Q: What is the target, and where does the binder sit on it?

A: It is the bacterial UPF0235 protein trd_0618, or possibly one domain of it. The binder, a nanobody, is modelled against a helical stretch near the C-terminus and the tail that follows.

Q: Here is the target sequence: MTFAPIDRAGPAVEFWVQVQPRAPRAEVAGSRRDALLVRVTAPPRDGEANEAVLRLLAETLHLPRGSIRIIAGTAQRRKRIRIDGLTSKELLERLAPILHRS

And here is the starting nanobody: QVQLQESGGGLVQPGGSLRLSCAASGFTGMTLGESWVRQAPGEGREWVSSISASAGKTYYADSVKGRFTIARDNVKNTLYLLMDSLKSDDTAVYYCAKLVYDDNLGYGRNYWGQGTQVTVSS

How do they meet?

A: All structures and binding effects here are calculated, and only experiments could confirm them. Numbering is sequential along each chain, without an antibody scheme.

In CDR1, M30 lies against target K89, L32 against target L92 and E93, and S35 hydrogen-bonds to target H100. In CDR2, S50 and Y59 meet target P97, while S54 hydrogen-bonds to target E93. Framework W47 touches target R101. CDR3 sets A97 and N110 beside target H100, with the binder's L99 and Y101 along the helix and Y107 near the target's N-terminus.

Q: Taking that as the working design, what does G33D in CDR1 do?

A: Computed binding goes down. G33 only grazes target A96 and H100, and the candidate has no reliable structure from which to read new contacts. Aspartate may be pushing bulk and charge into a space with little room for either.

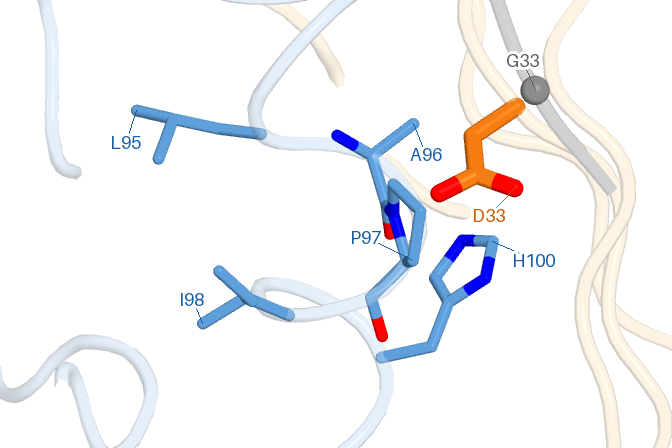
G33D is overlaid on the earlier pose near target L95, A96, P97, I98 and H100, with the old residue gray, the new one orange and target residues blue. Here and below, any dashes link polar atoms that lie close in one sampled model; a bond that most other predictions lack is treated as absent in the text.

Q: What about S35L, also in CDR1?

A: It comes out behind in the prediction. S35 rests against target H100 and hydrogen-bonds to it. The candidate's placement is uncertain, but a leucine side chain cannot make that bond and may crowd the histidine ring.

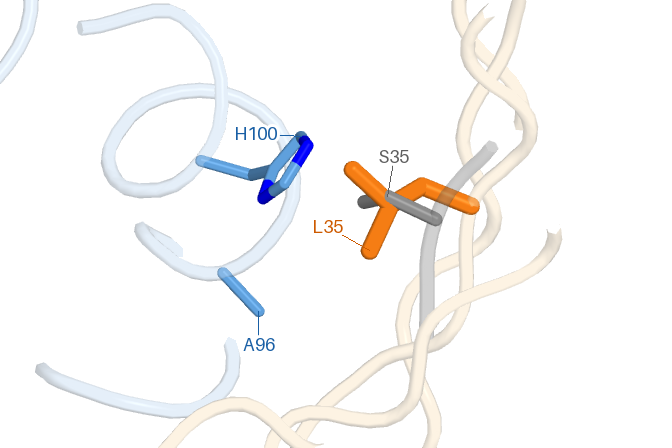
S35L is shown with target A96 and H100.

Q: How does A53R/Y101H, spanning CDR2 and CDR3, fare?

A: The pair is expected to hurt. A53 hardly reaches target E93, whereas Y101 leans on target K89 and L92. The smaller histidine might cover that patch less well, but there is no dependable pose, and neither edit can be blamed alone.

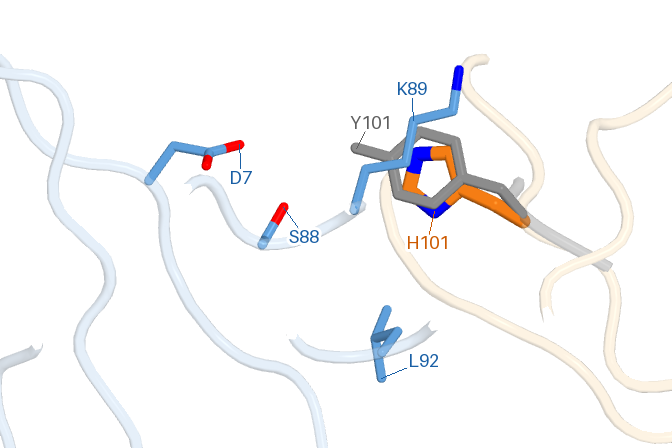
Y101H is overlaid on the earlier pose near target D7, S88, K89 and L92.

Q: And A53K by itself?

A: Computed binding is about level, so the working design keeps alanine. Lysine near target E93 might seem to offer a salt bridge in place of a glancing contact, but no trustworthy pose shows one. Exposed charges often gain little by pairing, since water already surrounds them.

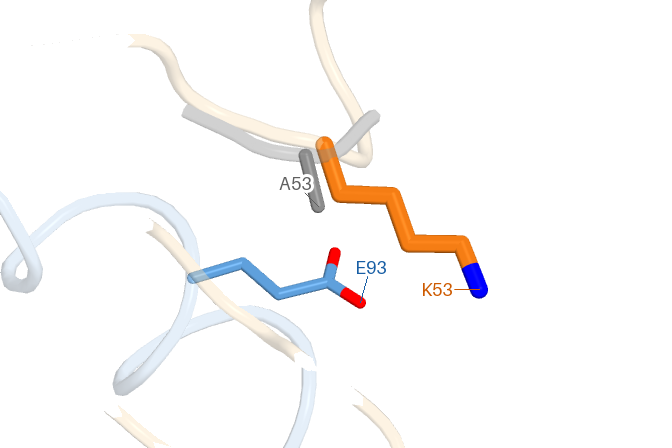
A53K is shown with target E93.

Q: What happens with G33F/S35I in CDR1?

A: Computed binding drops. Both edits add hydrophobic bulk near target H100, and isoleucine lacks the hydroxyl with which S35 bonds to it. Crowding and a lost bond are both plausible, though the new arrangement is unresolved and the effects cannot be separated.

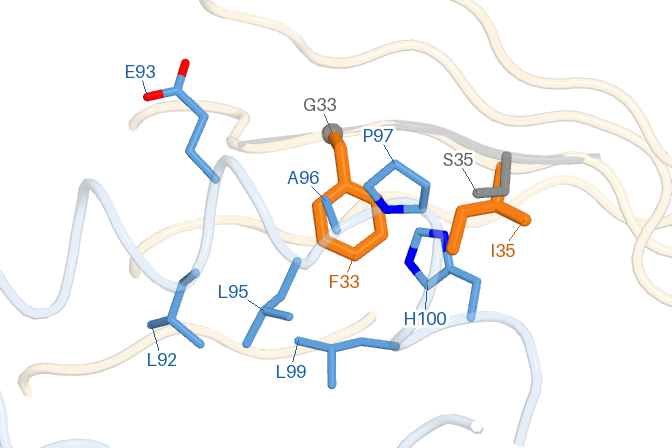
G33F/S35I is overlaid on the earlier pose near target residues including A96, P97 and H100.

Q: What about S35T?

A: This falls behind in the prediction too. Threonine keeps a hydroxyl that could bond to target H100, but adds a methyl branch. No firm pose emerges; with leucine also losing, the inference is that serine's small size matters here.

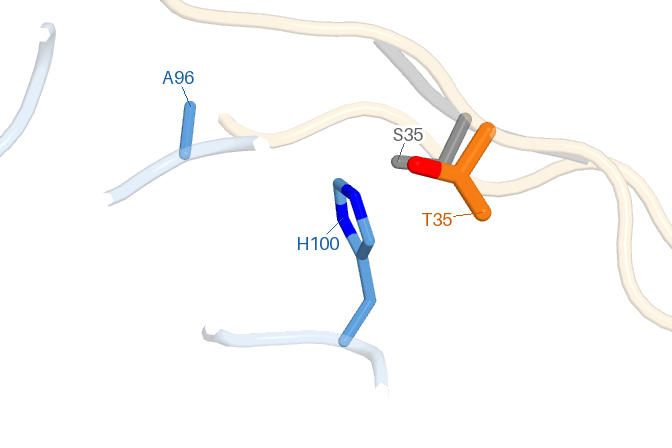
S35T is shown with target A96 and H100.

Q: How does E34I/Y107D, in CDR1 and CDR3, compare?

A: It lowers computed binding. E34 skims target H100, and Y107 lies against target T2 and A4. One edit removes a charge, while the other trades a broad ring for a short acid. Either could be responsible, and the candidate's contacts are too uncertain to tell.

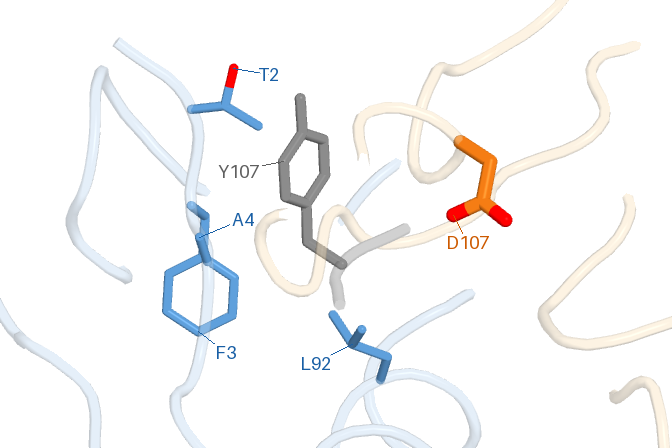
Y107D is overlaid on the earlier pose near target T2, F3, A4 and L92.

Q: And N110E in CDR3?

A: It is expected to hurt. The neutral N110 hydrogen-bonds to target H100. Glutamate can accept hydrogen bonds too, but it is longer and charged, so it may overshoot that partner. There is no reliable structure to check this against.

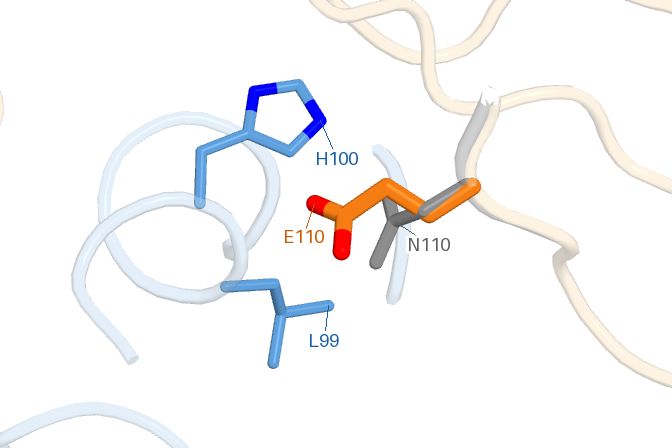
N110E is overlaid on the earlier pose near target L99 and H100.

Q: What does Y101N in CDR3 do?

A: Computed binding goes down. Tyrosine offers a wide surface to target L92 and the hydrocarbon stem of target K89. The small, polar asparagine probably cannot replace that surface, although where it would sit is unclear.

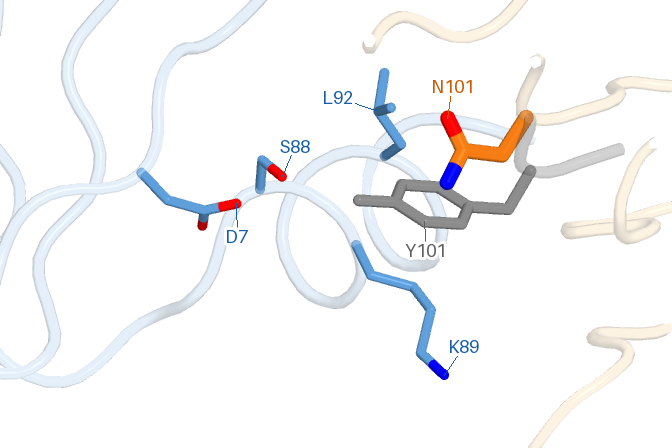
Y101N is shown with target D7, S88, K89 and L92.

Q: What about M30T in CDR1?

A: Computed binding goes up sharply, and this becomes the working design. Methionine simply rests against target K89, while threonine keeps that contact and adds a hydrogen bond. A short side chain with a hydroxyl plausibly suits lysine, which has both a nonpolar stem and a polar tip.

Other contacts shift as well. The binder's L32 now reaches target K89, its L99 meets target L92, and its Y101 hydrogen-bonds to target S88, while its Y107 leaves target T2 and A4. Part of the gain may come from better seating along the helix.

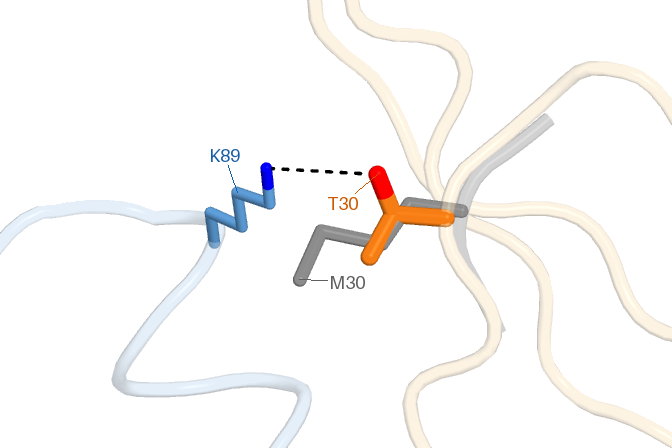
M30T is shown with target K89.

Q: On that background, how does S52R/N110T, in CDR2 and CDR3, fare?

A: It comes out ahead in the prediction, and both edits join M30T in the working design. S52 has no lasting contact, but arginine is long enough to lie against target P97 and hydrogen-bond to the backbone of target R94. T110 preserves the bond to target H100 and also nestles against it.

Elsewhere, binder L99 gains contact with target L99, and S54 loses a hydrogen bond to target E93. Either edit, or both, could supply the benefit.

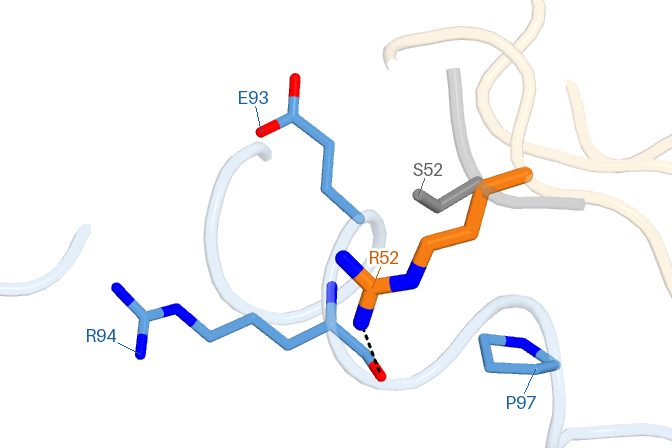
S52R is shown with target E93, R94 and P97.

Q: What happens with G33A/L99Y, in CDR1 and CDR3?

A: Computed binding falls steeply. G33 just brushes target A96, and binder L99 fits against target A96 and L99. Enlarging both may hold the binder off the helix, but no credible pose shows this or which edit matters more.

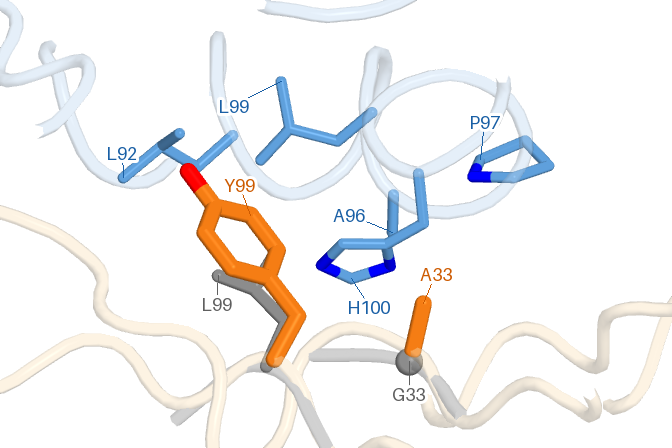
G33A/L99Y is overlaid on the earlier pose near target L92, A96, P97, L99 and H100.

Q: And T110R in CDR3?

A: It is expected to hurt badly. T110 sits against target H100 and hydrogen-bonds to it. The arginine candidate cannot be placed with confidence. Together with the earlier glutamate, it suggests that long, charged side chains suit this spot poorly, whatever their sign.

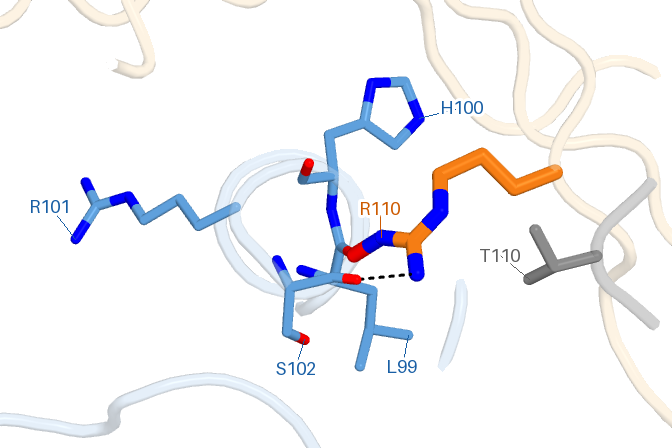
T110R is shown with target L99, H100, R101 and S102.

Q: How does R52F/L99Y, in CDR2 and CDR3, compare?

A: It comes out far behind in the prediction, with no settled pose. Phenylalanine might still touch target P97, but cannot reproduce arginine's bond to the backbone of target R94. Tyrosine may be too bulky against target A96 and L99. L99Y appears in both of these losing pairs, which makes it suspect without isolating it.

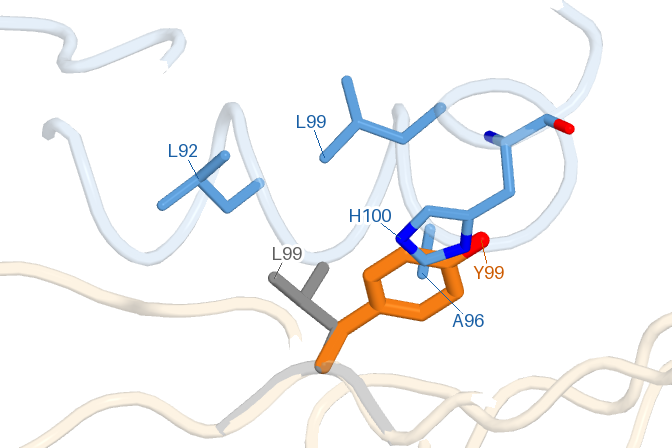
L99Y is overlaid on the earlier pose near target L92, A96, L99 and H100.

Q: What does T30I in CDR1 do?

A: Computed binding goes down a long way. Isoleucine branches like threonine but is larger and has no hydroxyl. Since methionine also trails threonine, a small polar residue seems preferred beside target K89. In the current working design, however, T30 touches that lysine without a hydrogen bond, and isoleucine's placement is uncertain, so a lost bond is not an established cause.

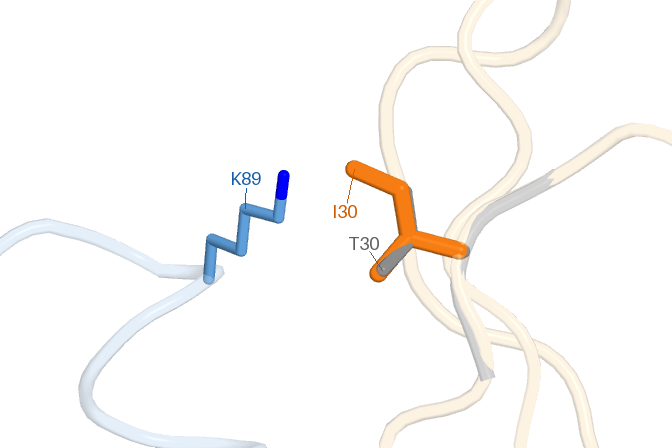
T30I is overlaid on the earlier pose near target K89.

Q: What about Y59L in CDR2?

A: The prediction puts it far behind. Leucine still contacts target P97, as tyrosine does, but binder R52 loses its hydrogen bond to the backbone of target R94. Aromatic rings stack well on proline, and this one may also help position the arginine.

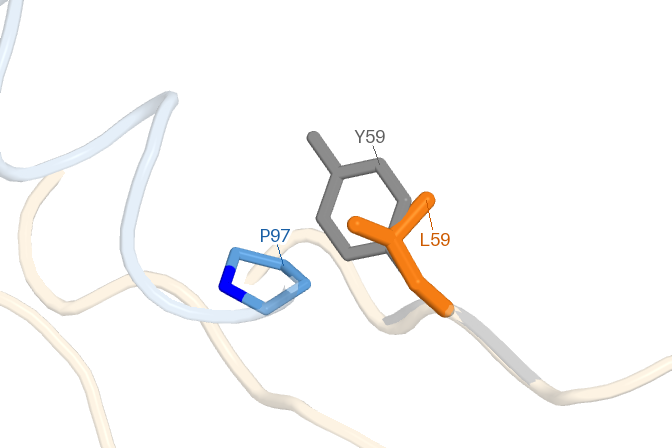
Y59L is shown with target P97, with the earlier binder overlaid on the new pose.

Q: And L99V in the binder's CDR3?

A: This is expected to hurt a great deal. Leucine reaches target A96 and L99. Valine is also hydrophobic but a carbon shorter, so it may leave a gap, an inference made without a dependable structure.

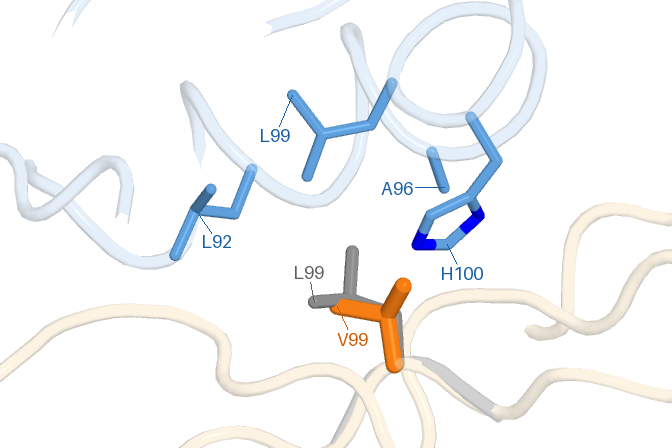
L99V is overlaid on the earlier pose near target L92, A96, L99 and H100.

Q: How does Y59Q in CDR2 fare?

A: Computed binding drops sharply. Glutamine stays against target P97, but binder R52 loses both its contact with that proline and its bond to the backbone of target R94. Neither a nonpolar nor a polar replacement matches tyrosine, which suggests its ring supports this part of the interface.

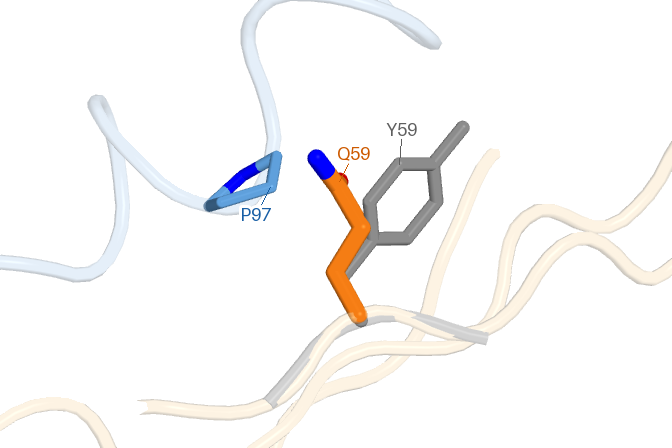
Y59Q is shown with target P97, with the earlier binder overlaid on the new pose.

Q: What does A55D in CDR2 do?

A: Computed binding goes up, and the edit enters the working design. Neither alanine nor aspartate holds a persistent contact with the target, so direct contacts at this position do not explain the gain.

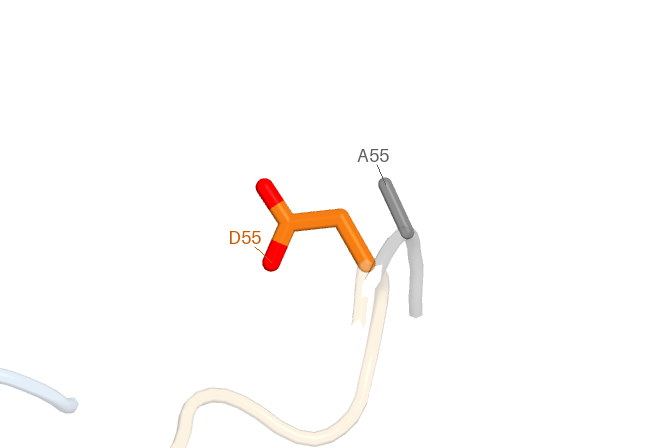
A55D is shown with no target residue close enough to draw.

Q: Which design is best overall?

A: The one carrying M30T/S52R/A55D/N110T, which is far ahead of the start in the prediction. Its sequence is: QVQLQESGGGLVQPGGSLRLSCAASGFTGTTLGESWVRQAPGEGREWVSSIRASDGKTYYADSVKGRFTIARDNVKNTLYLLMDSLKSDDTAVYYCAKLVYDDNLGYGRTYWGQGTQVTVSS

Its interface is modelled with confidence. Binder D103 forms a salt bridge with target K89, and W47 touches target H100 as well as R101. T30 and R52 remain against target K89 and P97 respectively, although their earlier hydrogen bonds do not appear in this model.

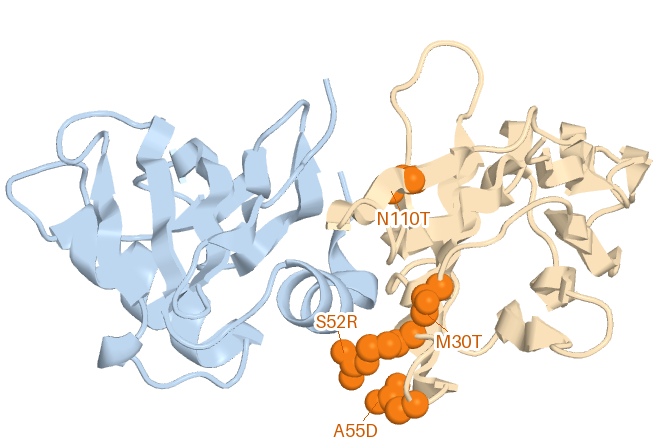
The whole final complex is shown with the target pale blue, the binder pale orange and the side chains of M30T/S52R/A55D/N110T as orange spheres.

Q: So what does this target want from a binder?

A: The predictions favor a closely fitted nonpolar middle with polar residues at either end. Near target S88, K89 and L92, they favor a small polar threonine at binder position 30 and a broad tyrosine at 101. In the middle, they favor leucine at binder position 99 against target A96 and L99, and tyrosine at 59 against target P97. Around target H100, they favor compact, neutral hydrogen-bonding partners, namely binder S35 and T110. Binder R52 adds reach toward target P97, though its benefit is seen only together with T110, and D55 is favored for reasons that remain unclear.

On the binder, the predictions argue against enlarging G33 or S35, placing long charged residues at 110, using larger hydrophobic ones at 30, shortening L99, or giving up the tyrosines at 59 and 101. Even conservative edits can lower computed binding, so size and shape appear to matter alongside chemical class.